User: How does this nanobody sit on its target, a BrnT family toxin from Rhodobacterales?

Target: MRFSWDEAKREAVLAKHGIDFVDILPMFAGRLLVIPSHRDEPRWLAIGMVDGLEYAVVFTRRGDELRLISARRAKRNERRHYHAHEP

Starting nanobody: QVQLVESGGGLVQAGDSLRLACAASGITFSRAIMGWFRQAPGKEREYIARISKGGDNTYYADSVKGRYTISRDNAKNTAYLQMNSLKPEDTANYYCAAADISKRGGTTVLTFYWGQGTQVTVSS

Folding the sequences together gives this model.
Amino acid sequence: MRFSWDEAKREAVLAKHGIDFVDILPMFAGRLLVIPSHRDEPRWLAIGMVDGLEYAVVFTRRGDELRLISARRAKRNERRHYHAHEP
Amino acid sequence: QVQLVESGGGLVQAGDSLRLACAASGITFSRAIMGWFRQAPGKEREYIARISKGGDNTYYADSVKGRYTISRDNAKNTAYLQMNSLKPEDTANYYCAAADISKRGGTTVLTFYWGQGTQVTVSS
């Protein structure tokens, strides 16, 4: 599975949210809750877990590559929805 | 061709130890982030351990913290998972994973690879 991002955006997200894209990518190997994120572009929001914490990641698909746009901690309602589908 | 080959799995009793190995080829191992996942029958895949390319930063899932130790030997292109105090709930197929990172101008590309897995069965 292949991911990409703008390095300047990675730095900006790290400075703003304290989240490095590199460190949260393992969430994509686990269970995800995926919902549409934006009307004007084919953007998706993935909710998943890394290190016992829930994250929300905005991405777009480019062929077999997931382009990461932004990342933050999941909001309370997003965490609730994510865990409501737990096996 | 990238290959990750796990070994060291088997049948053990509760309280025993095992050491898994993951031999890597076809990547620049010293620059890869190495990790382990496991999947028990009927359950989702669980991300359990990660080690940085230099070996100085590690992560462990709460379910294994204090019992499992990830390590790497960059001279042998091999990552290890030492599993102590095994419990029946640790029964799973264990997968090695590698994250290969490259940069092209302002874009960073990360590729995950994973192996075929090695079975660990812990009897009570």
């Amino acid at each position: 599975m292949r991911f990409s991002w703008d390095e300047a955006k990675r730095e900006a997200v790290l400075a703003k949210h304290g989240i490095d894209f590199v460190d949260i990518l393992p969430m994509f190997a686990g269970r995800l809750l995926v919902i549409p994120s934006h009307r004007d572009e084919p953007r998706w929001l993935a909710i998943g877990m890394v290190d016992g914490l829930e994250y929300a990641v905005v991405f777009t698909r480019r062929g077999d590559e997931l382009r990461l746009i932004s990342a933050r901690r999941a909001k309370r309602n997003e965490r609730r929805h994510y865990h409501a589908h737990e096996p | 061709q990238v290959q990750l080959v796990e070994s060291g799995g088997g049948l053990v009793q509760a309280g025993d130890s095992l050491r898994l190995a993951c031999a890597a080829s076809g990547i620049t191992f010293s620059r890869a982030i190495m990790g382990w996942f496991r999947q028990a029958p009927g359950k989702e895949r669980e991300y359990i351990a990660r080690i940085s390319k230099g070996g100085d930063n590690t992560y462990y899932a709460d379910s294994v913290k204090g019992r499992y130790t990830i390590s790497r030997d960059n001279a042998k292109n091999t990552a290890y998972l030492q599993m102590n105090s095994l419990k029946p709930e640790d029964t799973a197929n264990y997968y090695c994973a590698a994250a290969d990172i490259s940069k092209r101008g302002g874009t960073t590309v990360l590729t995950f690879y994973w192996g075929q897995g090695t079975q660990v069965t812990v009897s009570s």

Expert: All structures and outcomes here are computed, not measured. Numbering runs sequentially along each chain, not by an antibody scheme.

CDR3 lies along the target's first strand, with binder G106, T108, L110 and F112 making backbone hydrogen bonds to target E7, W5, F3 and M1 respectively. Binder F37 and Y47 rest on the helix carrying target P26 and A29, binder E44 forms a salt bridge with target R31, and Y59 in CDR2 meets target D51.

User: Taking the best design so far as the parent each time, what does L110D do?

Expert: The modelled interaction gets much weaker. L110 packs against target W5 and L25, whereas the mutant has no reliable pose. Burying a charge in that greasy patch is probably costly.

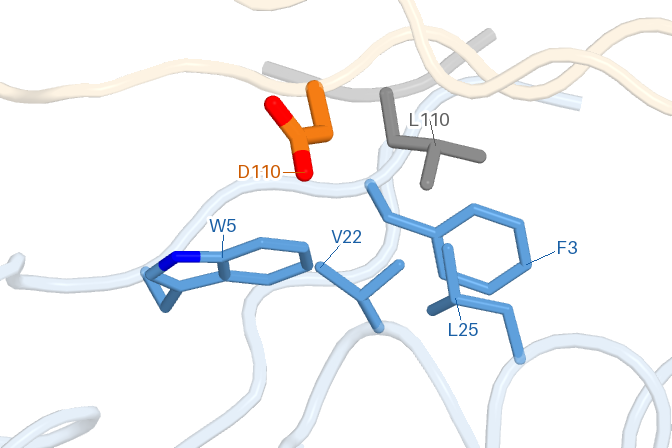
L110D beside target F3, W5, V22 and L25, with the old side chain gray, the new one orange and target residues blue. Here and below, any dashes link polar atoms that lie close in one sampled model; only those that persist from model to model count as bonds in the text.

User: What about T108W?

Expert: It underperforms in silico. T108 packs on target W5 and hydrogen-bonds to E7. Tryptophan leaves the pose uncertain, perhaps because it is bulky and lacks the hydroxyl.

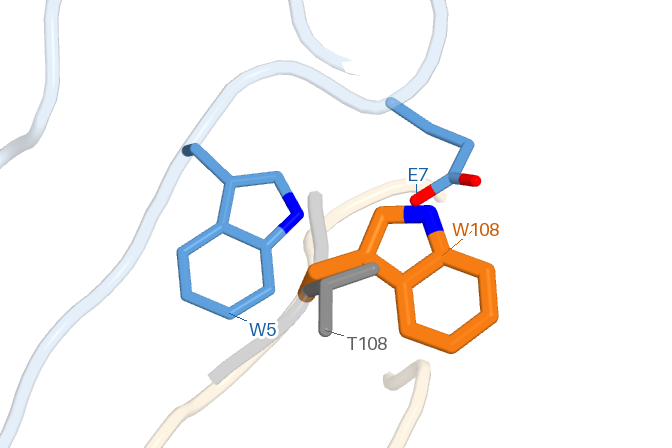
T108W laid onto the parent's pose, near target W5 and E7.

User: And T111I?

Expert: The modelled interaction is essentially unchanged. Threonine only grazes target M1 and R2; isoleucine packs against R2 without evident benefit, so the parent stays.

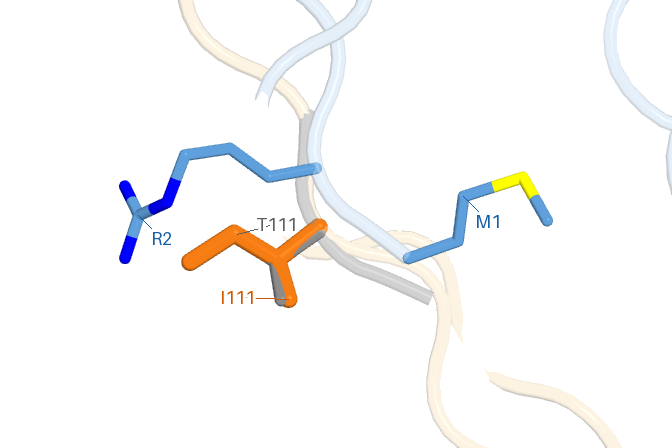
T111I beside target M1 and R2.

User: How do T107E and T111K fare together?

Expert: This mutant underperforms in silico and has no dependable pose. T107 lightly brushes target S4, W5 and R67, while T111 lies by target R2. Lysine might repel that arginine, but the edits' effects cannot be separated.

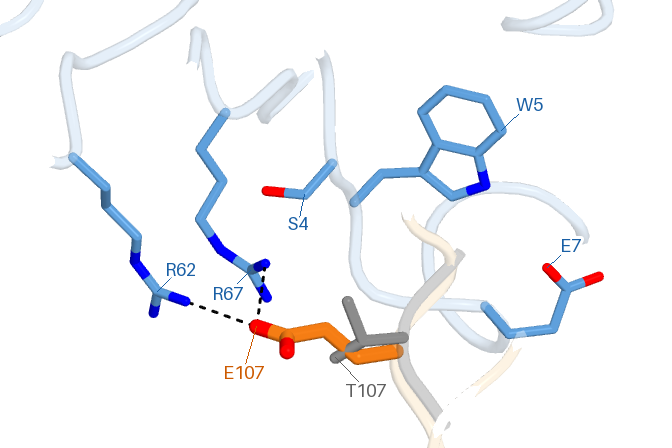
T107E among target S4, W5, E7, R62 and R67.

User: What happens with T111M?

Expert: The modelled interaction gets weaker, and the placement becomes uncertain. Threonine's faint contacts with target M1 and R2 do not explain this, though methionine lacks the strand-favoring beta branch shared by threonine and isoleucine.

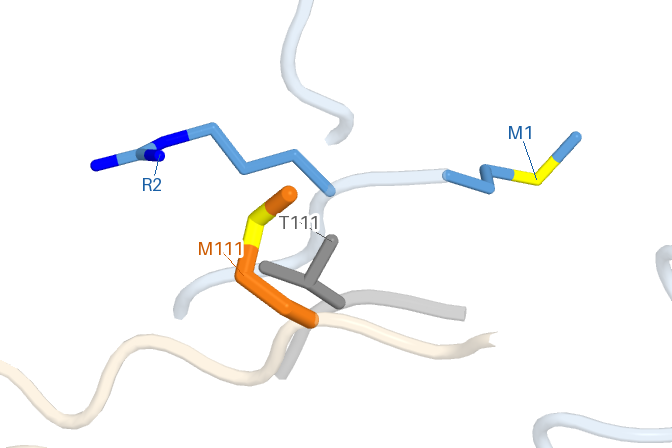
T111M next to target M1 and R2.

User: And K103L with F112N?

Expert: The pair underperforms in silico, with no trustworthy pose. K103 hardly reaches target E7, whereas F112 packs on target F3 and L25. Losing that ring is a plausible cause, though neither edit is tested alone.

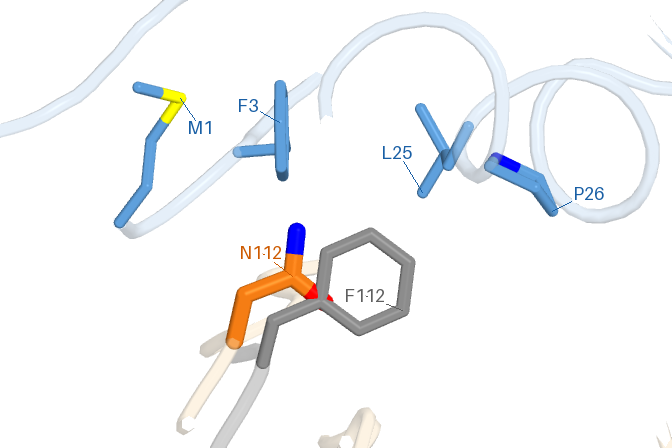
F112N near target M1, F3, L25 and P26.

User: What does L110V do?

Expert: The modelled interaction gets stronger, and this mutant becomes the parent. Like leucine, valine bonds to the backbone of target F3 and packs on W5 and L25. With the contacts unchanged, a compact, strand-favoring side chain may simply fit better.

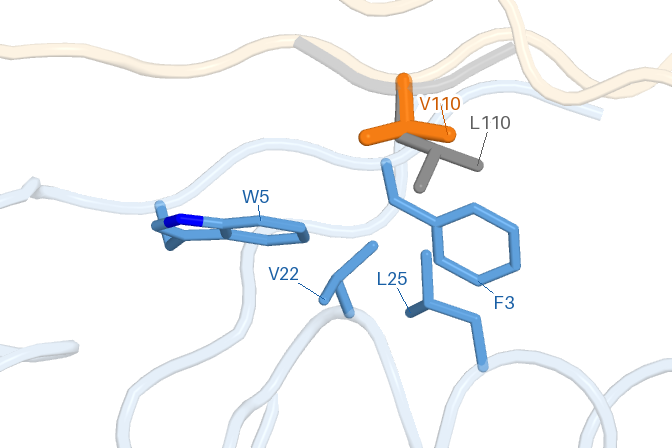
L110V against target F3, W5, V22 and L25.

User: How about G106K with T108Y?

Expert: In silico, it underperforms by a wide margin. The parent holds target E7 and W5 through these positions, but the mutant cannot be placed reliably. Lost glycine flexibility or tyrosine's bulk could be responsible.

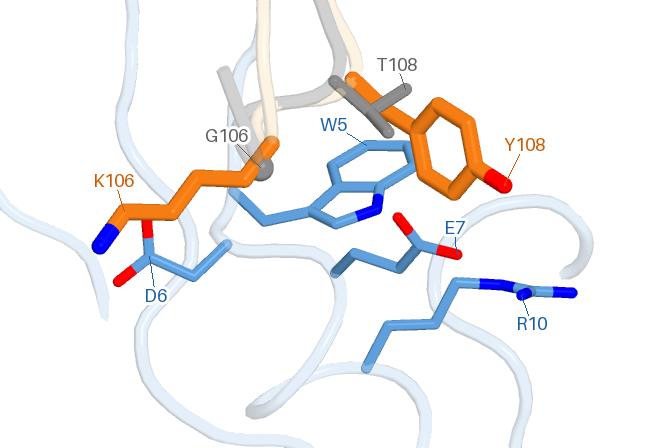
T108Y and G106K near target W5, D6, E7 and R10.

User: And K103T with T108I?

Expert: Here the modelled interaction gets far weaker, with no settled pose. Isoleucine keeps threonine's branching but has no hydroxyl to offer target E7. That may matter, although the edit at K103, which skims the same glutamate, could contribute.

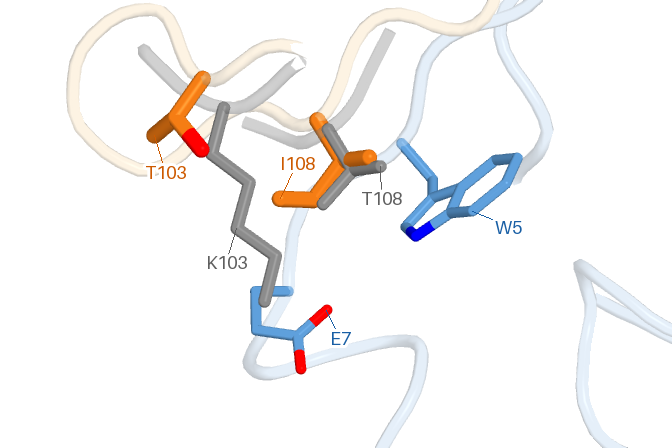
T108I and K103T near target W5 and E7.

User: What comes of T111D?

Expert: It outperforms the parent in silico and is carried forward. In this parent T111 packs on target R2; aspartate forms a salt bridge with it, the likely source of the gain. Binder V109 also comes to rest on R2, and binder R45 bonds to the backbone of target A29, while binder F112 loses target L25.

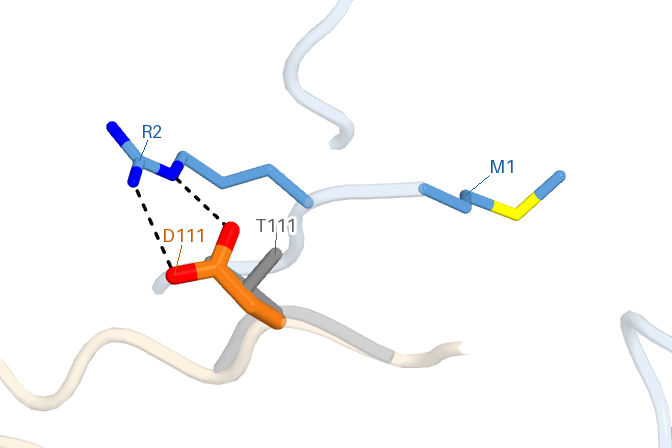
T111D alongside target M1 and R2.

User: What about D100E with S102R?

Expert: The modelled interaction gets stronger, so both edits join the parent. Neither original residue touches the target steadily, nor does E100, and R102 sits near target R2, a like charge. The contacts explain nothing of this gain, and neither edit can be credited alone.

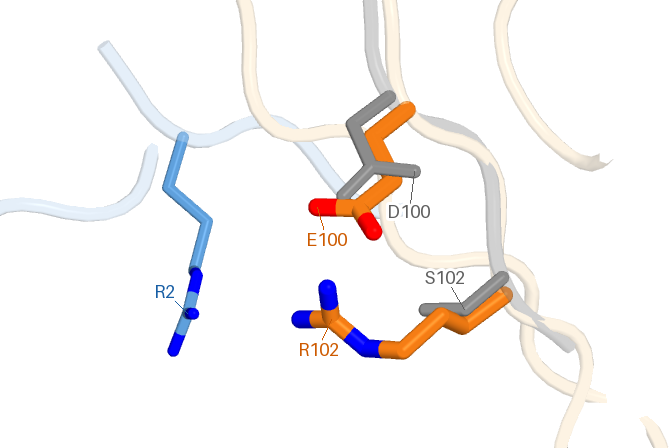
S102R and D100E, with target R2.

User: And F112L?

Expert: This mutant underperforms in silico. Leucine keeps the backbone bond to target M1 and the packing on F3, but loses the contact F112 now makes with target P26. The broader ring seems to span this surface better.

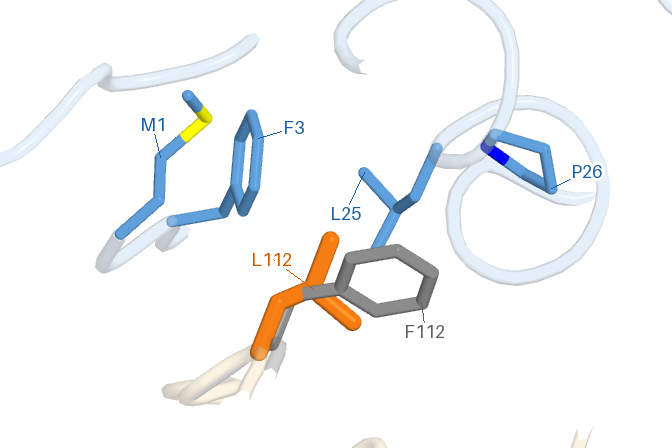
F112L beside target M1, F3, L25 and P26.

User: How does D111S fare?

Expert: The modelled interaction weakens sharply. The salt bridge to target R2 disappears, serine scarcely touches M1 or R2, and binder V109 loses its packing on R2. This supports a role for the negative charge.

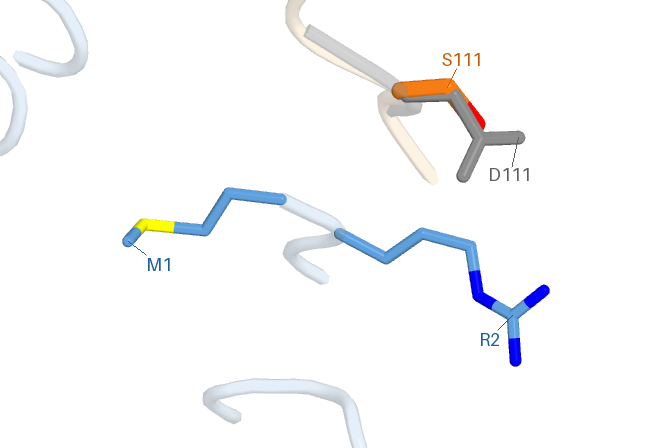
D111S by target M1 and R2.

User: What does T108H do?

Expert: It underperforms badly in silico. Histidine keeps threonine's contacts, adds a hydrogen bond to target W5 and packs on E7, while binder R50 gains contact with target D23. These additions do not explain the loss; the ring may strain the fit.

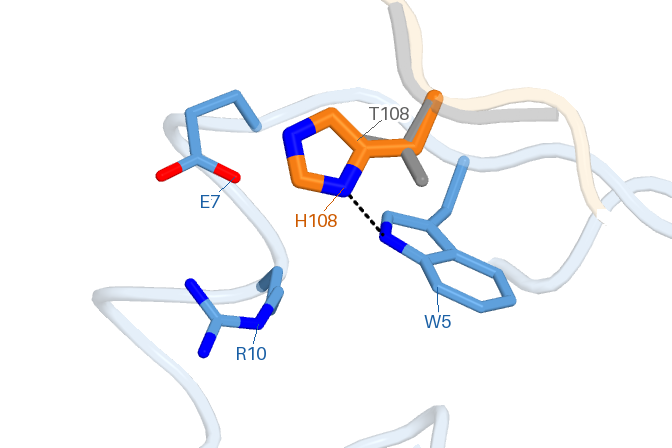
T108H near target W5, E7 and R10.

User: And V110I?

Expert: The modelled interaction gets much weaker. Isoleucine makes the same contacts as valine with target F3, W5 and L25, but binder R50 loses its salt bridge to target D51. The extra carbon may shift the binder, suggesting that size matters as well as branching.

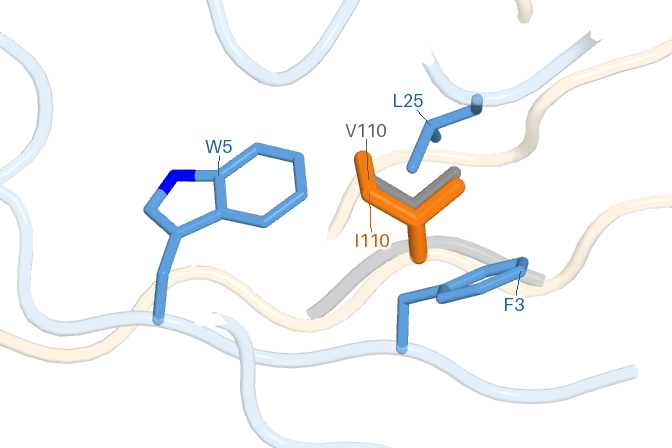
V110I against target F3, W5 and L25.

User: What about A99L?

Expert: The mutant outperforms the parent in silico and replaces it. Alanine has no steady target contact, while leucine reaches target L25, plausibly extending the hydrophobic interface. Binder F112 gains packing on target A29 as binder W114 loses it, and binder R50 gives up a salt bridge with target D23.

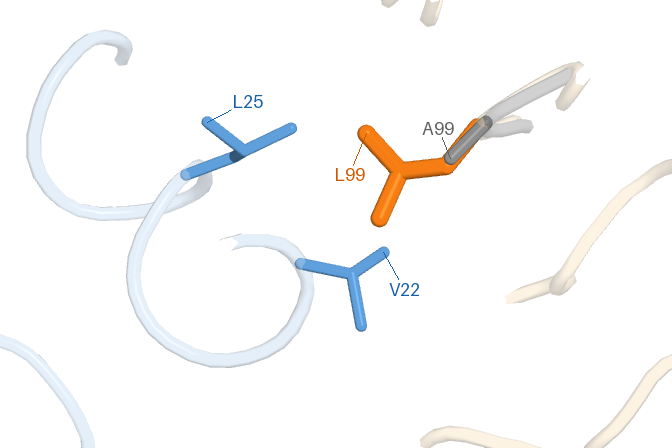
A99L near target V22 and L25.

User: Which design is best overall?

Expert: The one carrying A99L, D100E, S102R, L110V and T111D. Its modelled interaction is far stronger than the starting design's, and its interface is confidently predicted.

Final nanobody: QVQLVESGGGLVQAGDSLRLACAASGITFSRAIMGWFRQAPGKEREYIARISKGGDNTYYADSVKGRYTISRDNAKNTAYLQMNSLKPEDTANYYCAALEIRKRGGTTVVDFYWGQGTQVTVSS

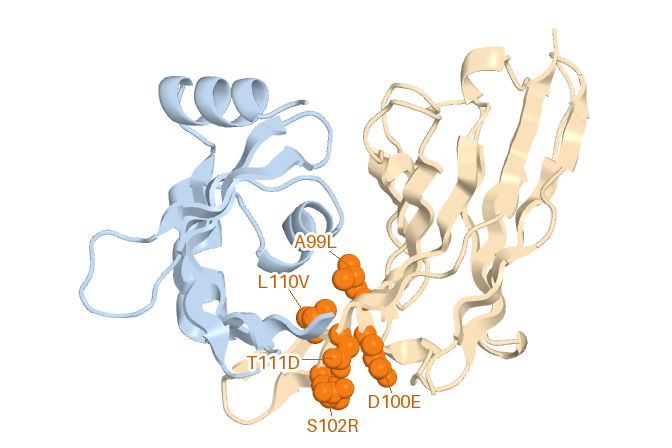
The final complex, target pale blue and binder pale orange, with side chains that differ from the start as orange spheres.

User: What does this target want from a binder?

Expert: The predictions favor a CDR3 paired with the target's first strand through binder positions 106, 108, 110 and 112. They prefer a small hydroxyl-bearing threonine at 108 for target W5 and E7, compact valine at 110 for W5 and L25, aspartate at 111 for R2, and phenylalanine at 112 for F3, P26 and A29. Leucine at 99 adds cover over target L25. Binder F37, Y47, E44, R45, R50 and Y59 provide surrounding contacts, though no edit tests them.

The predictions disfavor rings at 108, aspartate or anything larger than valine among the residues tried at 110, removing the acid at 111, and shrinking the ring at 112. Extra contacts alone do not guarantee stronger predicted binding.